The target is a lasso peptide biosynthesis PqqD family chaperone.

Target sequence: MIRKQNISLHHTIVQGKGNIVSNMDGEKVMLSIQNGKYYNLGEMGGTIWDFIENPTSVTQLVAALISEYEVEQSTCEEQVISFLELLLEENLVEIVEGRNK

Starting minibinder sequence: SNNEASIVDSAEIKKYLELYKRLPSMSLKELKEAEKEIKKMIKKYEPYRYEEEGDGIIDAYKIVLDAAKKLQ

Folding the sequences together gives this model.
């Protein structure tokens, strides 16, 4: 029996809009007006955030991060998915359903 | 570890987000006064830098300060 997952390798992710984003000492920080919260995404989290400025599949994102960082494939997949699920829970990113128009 | 996002959810962050929302409606005089006040608050919280909540509050002030400067 297949169980529903929040984010998978086939999903396409894009930045949510309306957040205040800044780089501070190589780390991405964010203020969410909607949530009334401050987020420090860190260095790798900031790189992920930048890659999803335009809709990007999780598979493409993992490939880009492996190219840039010394990270094992399976470890990168786990870290990326976990991080994106946190962002999704906080309404900071969106899953794009593959619309083609 | 170093890859984990950190979240600060405090009354101070919410206070400065409300200030951020008001910036576009401020006059030049009001923006300059807001800038002075923000700089005072950054200085006030500087001793608490390198504590998680203090860093978040200072970062929020710096973001709002930059936005106020750009509107001038």
């Amino acid at each position: 029996m297949i169980r529903k997952q929040n984010i998978s390798l086939h999903h396409t992710i894009v930045q949510g809009k309306g957040n205040i984003v800044s780089n501070m000492d190589g780390e991405k920080v964010m203020l969410s007006i909607q949530n009334g919260k401050y987020y420090n995404l860190g260095e790798m989290g900031g790189t992920i955030w930048d890659f999803i400025e335009n809709p990007t599949s999780v598979t493409q994102l993992v490939a880009a991060l492996i190219s840039e960082y010394e990270v094992e494939q399976s470890t990168c997949e786990e870290q990326v998915i976990s991080f994106l699920e946190l962002l999704l829970e906080e309404n900071l990113v969106e899953i794009v359903e593959g619309r083609n128009k | 570890s170093n890859n984990e996002a950190s979240i600060v959810d405090s009354a101070e962050i919410k206070k400065y987000l409300e200030l951020y929302k008001r910036l576009p409606s401020m006059s030049l005089k009001e923006l300059k006064e807001a800038e002075k006040e923000i700089k005072k608050m950054i200085k006030k919280y500087e001793p608490y830098r390198y504590e998680e909540e203090g860093d978040g509050i200072i970062d929020a002030y710096k973001i709002v300060l930059d936005a106020a400067k750009k509107l001038q």

All structures and binding effects described here are computed, and it would take experiments to confirm them.

What happens if the binder's I63, which rests against the target's S22, M24 and L31 from helix 3, becomes tyrosine? I63Y ranks far worse, and the binder can no longer be placed with confidence. The ring is probably too large for a space that suits isoleucine. The starting design remains the template, the best design so far, on which the next step builds.

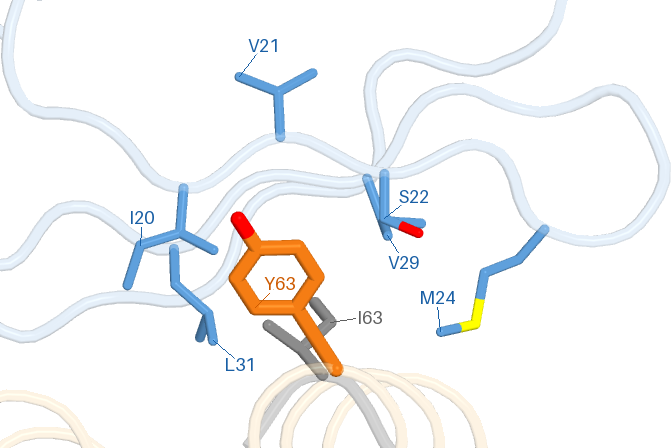
I63Y laid onto the template's pose, with the old side chain in gray, the new one in orange, and target residues including S22, M24 and L31 in blue. Throughout, dashed lines are the polar contacts of just the one model drawn; the text counts only contacts that most of the models share.

The binder's D59, also in helix 3, touches target M24 and Y38 and forms a hydrogen bond with the latter, so how does D59L fare? Predicted binding is much weaker, and no reliable complex emerges. Leucine is roughly the shape of aspartate but cannot accept that hydrogen bond, which may be the cost.

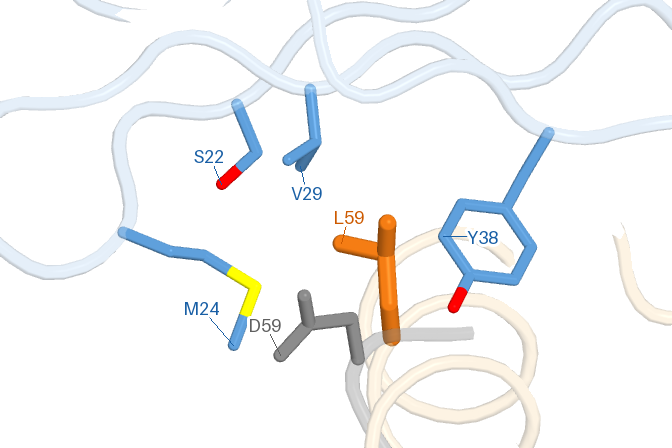
D59L beside target S22, M24, V29 and Y38.

Does S6V matter, given that S6, in the binder's strand, meets target N40 through a backbone hydrogen bond? The mutation ranks better and enters the template. V6 makes the same backbone bond, so the contacts do not explain the gain. Valine favors an extended conformation, and it may help hold the strand in shape for pairing with the target.

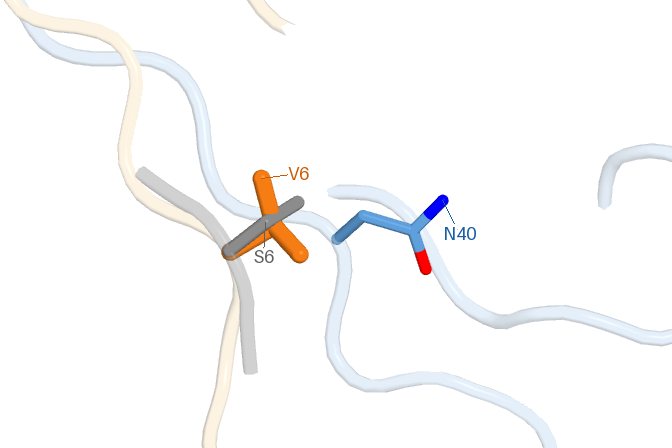
S6V next to target N40.

How about A5K, in the binder loop just before the strand, where alanine only grazes target N40, L41, F83 and L86? This step comes out far behind in the prediction, with no dependable placement of the binder. A long, charged side chain probably fits poorly in such a largely hydrophobic corner.

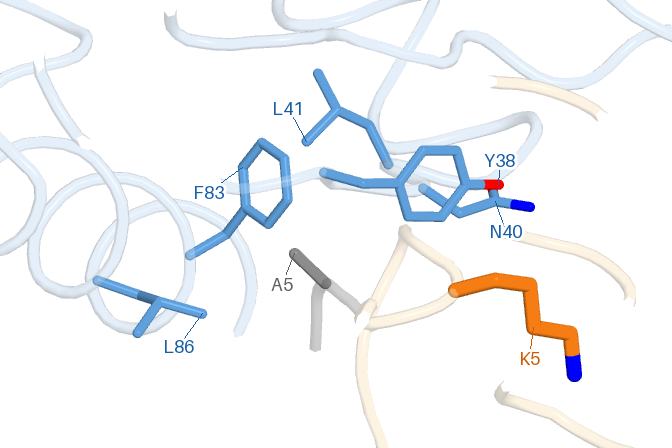
A5K laid onto the template's pose, near target N40, L41, F83 and L86.

In helix 1, the binder's L17 lies against target L31, I33 and G36, so what does L17N do? It is predicted to bind far worse, and the bound arrangement becomes uncertain. The likely trouble is a polar amide on a nonpolar patch that offers little to replace its hydrogen bonds with water.

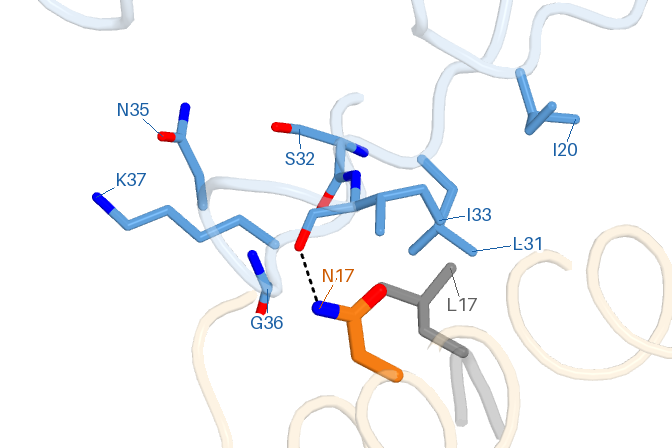
L17N with target L31, I33 and G36.

What follows from V8Q, where the binder's valine both pairs with the backbone of target Y38 and leans on that residue? The variant ranks far below the template and yields no trustworthy structure of the complex. Glutamine could in principle make the same backbone bond, so the loss may lie in valine's compact hydrophobic surface or its preference for strands.

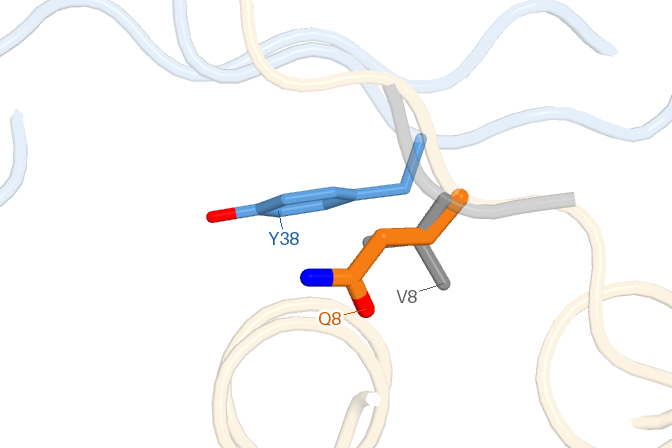
V8Q alongside target Y38.

The binder's G56, in helix 3, just brushes target Y38, so what comes of giving it a side chain with G56M? The mutation is predicted to destabilize the complex greatly, leaving no clear binding mode. Methionine may simply lack room where the helix passes the tyrosine.

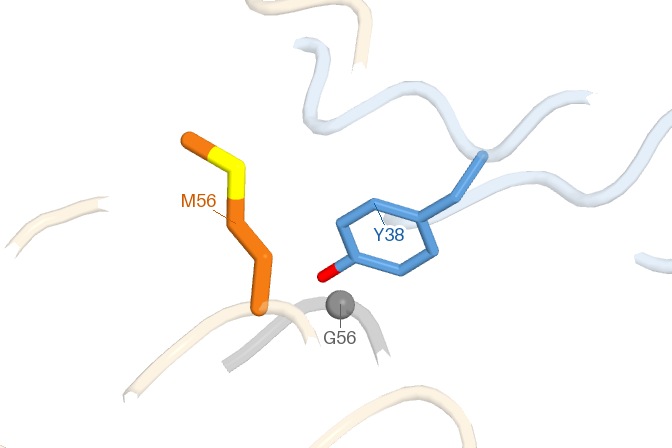
G56M near target Y38.

And D9Y, in the loop after the binder's strand, where aspartate sits against target K37? Predicted binding is far weaker, and the binder's position is unresolved. A negative charge may be useful beside the lysine, although no salt bridge is modelled, or aspartate may help shape the turn into helix 1.

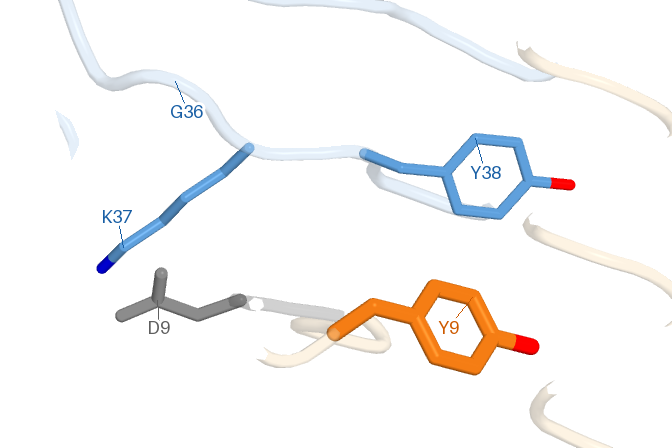
D9Y with target G36, K37 and Y38.

How does I13M, an exchange of one hydrophobic residue for another, play out where the binder's helix 1 contacts target K37 and Y38? It ranks far worse, with no convincing complex to inspect. Methionine is longer and more flexible, and perhaps cannot reproduce the fit of a branched isoleucine.

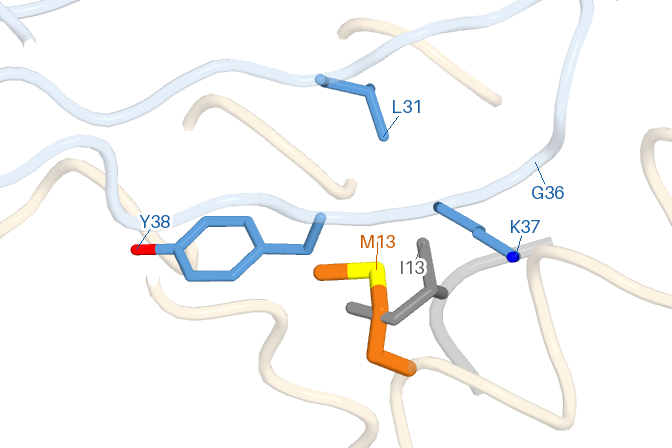
I13M among target L31, G36, K37 and Y38.

What if the binder's L17, against target L31, I33 and G36, is shortened by L17V? This step comes out far ahead in the prediction and becomes the template, which now carries V6 and V17. Valine keeps the same partners, and the binder's I63 gains a contact with target I20. A smaller side chain may let the helices settle more snugly. Taken with L17N, the result suggests that this site suits a residue that is both compact and nonpolar.

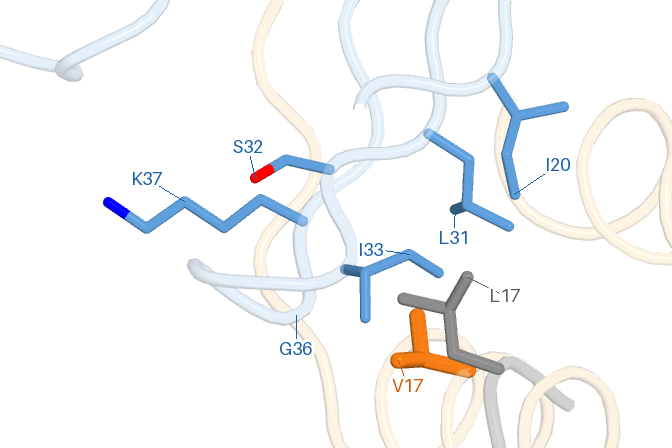
L17V with target I20, L31, I33 and G36.

What do E4I and V8L do together, when the binder's loop residue E4 has no lasting target contact and V8 pairs with and rests on target Y38? The pair is predicted to bind worse. I4 only skims target L86, while L8 keeps both the backbone bond and the packing with Y38. The contacts offer no clear cause, and the effects of the two mutations cannot be separated.

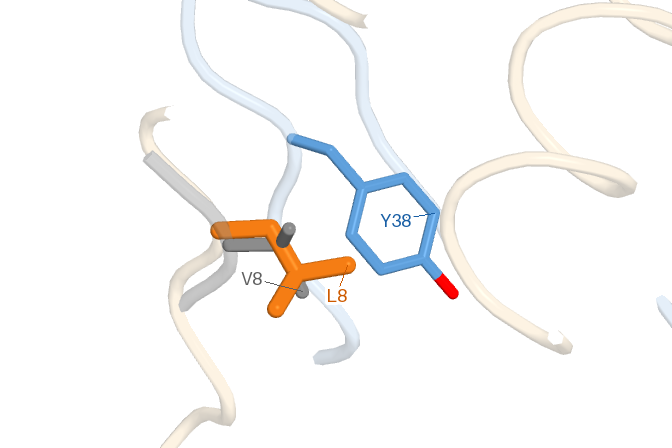
V8L, one of the paired mutations, beside target Y38.

Suppose V6S restores serine at the backbone bond with target N40, while Y20L replaces a binder helix 1 tyrosine that touches target I20 and I33: where does that rank? It ranks far worse. The backbone bond persists, L20 reaches only I33, and the binder's I7 picks up target K37. The earlier gain from S6V makes the loss of valine a suspect, but this step alone cannot assign the blame.

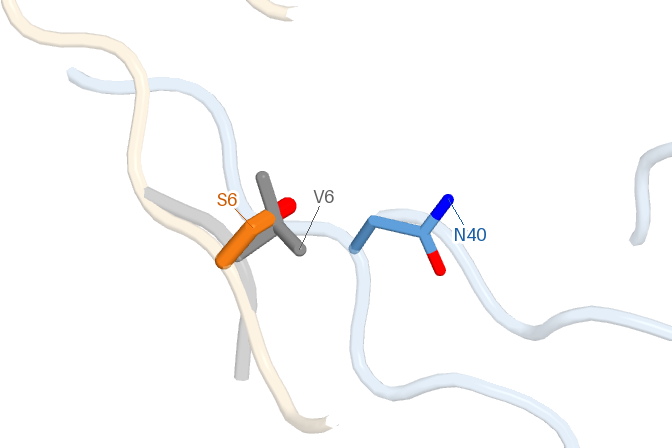
V6S, one of the paired mutations, next to target N40.

Does it matter where the side chain branches at the binder's I13, which contacts target K37 and Y38, if I13L swaps in its isomer? Predicted binding is much weaker. L13 keeps Y38 but loses K37, and the binder's K14 and I63 lose their contacts with target G36 and L31, respectively. Since methionine also fares poorly, isoleucine's particular shape seems to help seat the binder as a whole.

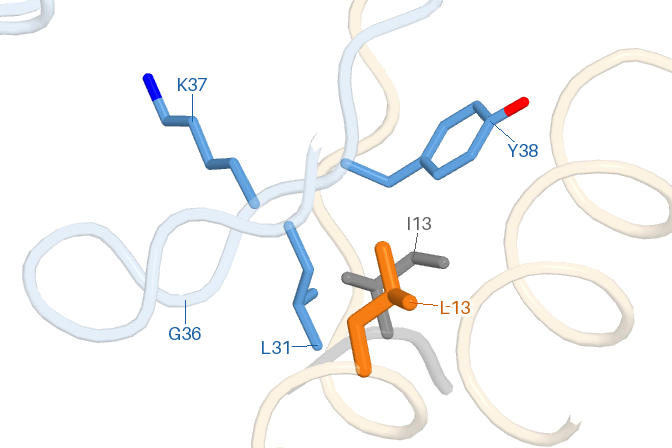
I13L among target L31, G36, K37 and Y38.

Back at the binder's D9, next to target K37, what does D9L bring? It falls far behind the template in the prediction, without a well-defined bound position. Leucine is smaller than tyrosine, so ring bulk alone is an unlikely explanation for both results. What they share is the loss of aspartate's charge and of any support it gives the loop.

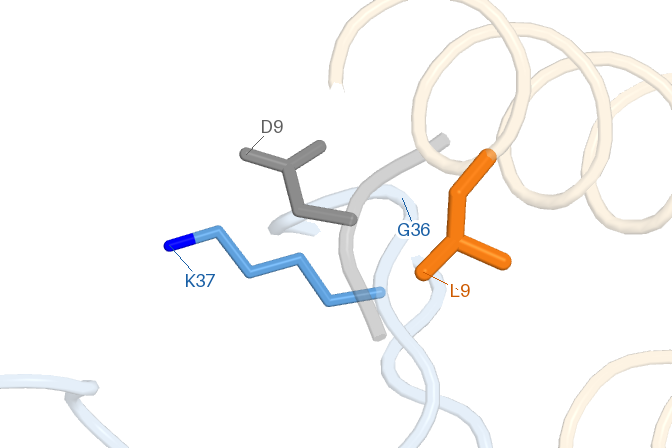
D9L laid onto the template's pose, near target G36 and K37.

How does a large aromatic residue do in place of the binder's D59, when D59W replaces its contact with target M24 and its hydrogen bond to Y38? The variant is predicted to bind far worse. Tryptophan spreads over target I20, S22, M24, V29, M30, L31 and Y38, but the hydrogen bond is gone and the binder's I63 loses L31. The wider contact apparently cannot repay the loss of a polar bond and the disturbance of a neighbor.

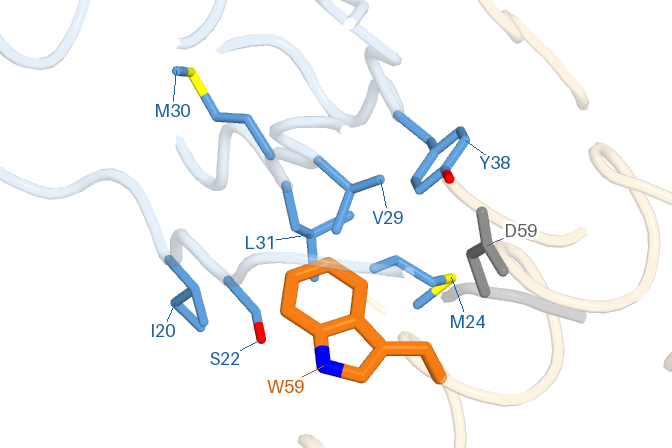
D59W with target I20, S22, M24, V29, M30, L31 and Y38.

What is the effect of E4Q, which removes a charge from a binder loop residue with no steady partner on the target? The ranking is about the same, and the template keeps E4. Glutamine makes only glancing contact with target S82, F83 and L86, probably too little to matter.

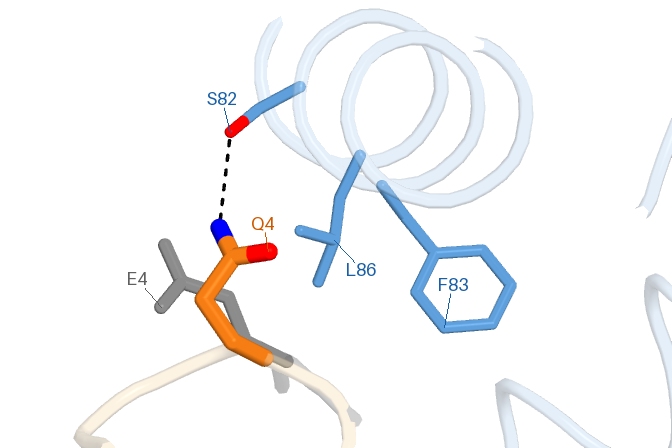
E4Q near target S82, F83 and L86.

And if the binder's D59, touching target M24 and hydrogen-bonded to Y38, takes a single ring through D59F? This ranks worse. Phenylalanine contacts target S22, V29, M30, L31 and Y38, while the binder's I13 loses Y38. Leucine, tryptophan and phenylalanine all lack the carboxylate that bonds to Y38, which points to that interaction as a reason aspartate is preferred.

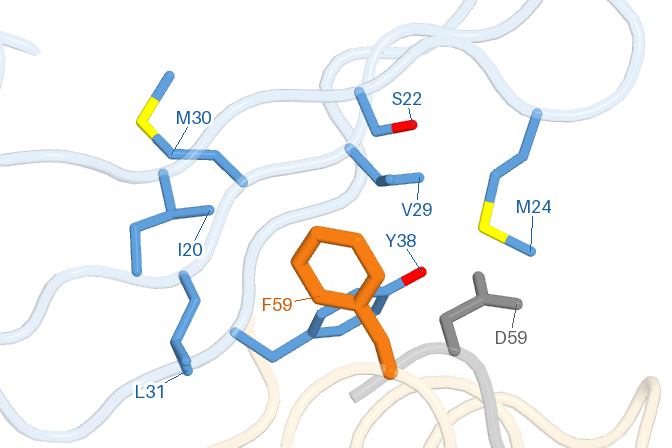
D59F with target S22, V29, M30, L31 and Y38.

Neither Y16 in the binder's helix 1 nor D55 in its helix 3 holds a steady contact with the target, so what comes of combining Y16T and D55R? The pair is predicted to stabilize the complex greatly, and both mutations join the template. R55 forms a salt bridge with target E27, T16 lightly touches L31, and the binder's K62 now rests on target M24. Replacing an acid with a long, positive side chain near a glutamate is a plausible source of the gain. Removing the bulky tyrosine may also help, and neither mutation is tested alone.

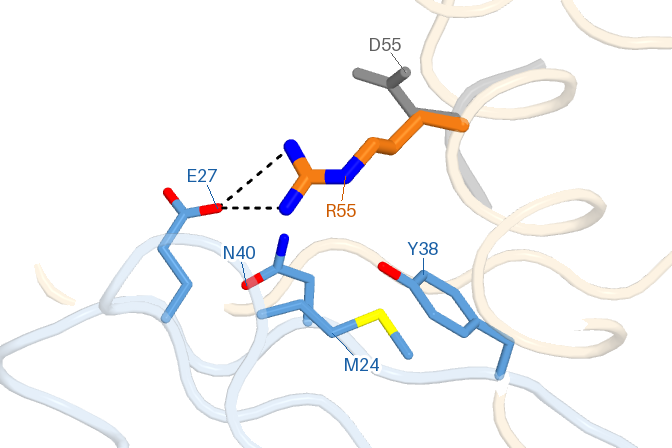
D55R, one of the paired mutations, with target M24, E27, Y38 and N40.

What does Y20L do by itself, where the binder's tyrosine lies against target I20 and I33? Predicted binding is essentially unchanged, and the template keeps Y20. Leucine retains I33 and gives up target I20, so that contact seems dispensable here. This adds to the suspicion that V6S drives the loss when the two are paired, although the template has since changed.

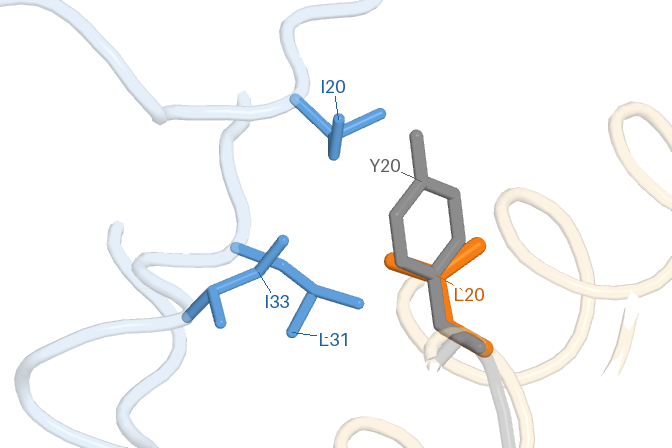
Y20L beside target I20, L31 and I33.

The best design of the series carries S6V, Y16T, L17V and D55R. It ranks far better than the start, and its interface is predicted with confidence.

Its sequence: SNNEAVIVDSAEIKKTVELYKRLPSMSLKELKEAEKEIKKMIKKYEPYRYEEEGRGIIDAYKIVLDAAKKLQ

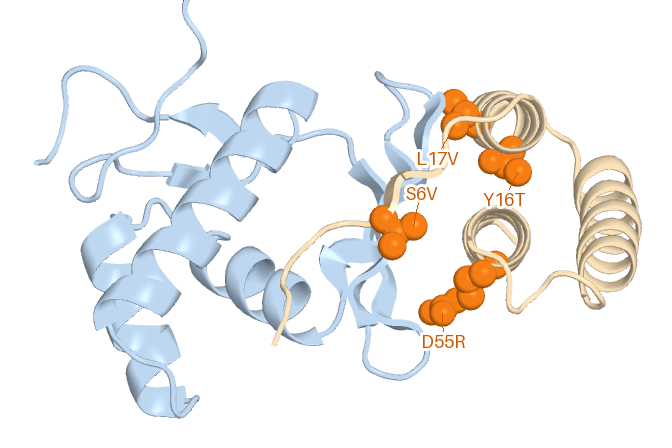
The whole final complex, with the target in pale blue, the binder in pale orange, and the side chains that differ from the start as orange spheres.

So what does this target want from a binder? The predictions favor a short strand whose positions 6 and 8 pair with the backbone of target N40 and Y38. Valine is preferred at both, and between them the binder's I7 rests on target Y39 and E90. On either side of that strand, the binder does best with a small alanine at 5 and an aspartate at 9.

In helix 1, they favor hydrophobic side chains of particular shapes: isoleucine at 13 against target K37 and Y38, and compact valine at 17 against L31, I33 and G36. Binder position 20 accepts tyrosine or leucine in the final template. In helix 3, they favor aspartate at 59 for its hydrogen bond to target Y38, and isoleucine at 63 against target I20 and L31. Arginine at 55, reaching target E27, is favored in combination with threonine at 16.

The changes to avoid in the binder, by these predictions, are added bulk at 5, 56 and 63, polar amides at 8 and 17, hydrophobic replacements for the aspartates at 9 and 59, and even close relatives of isoleucine at 13.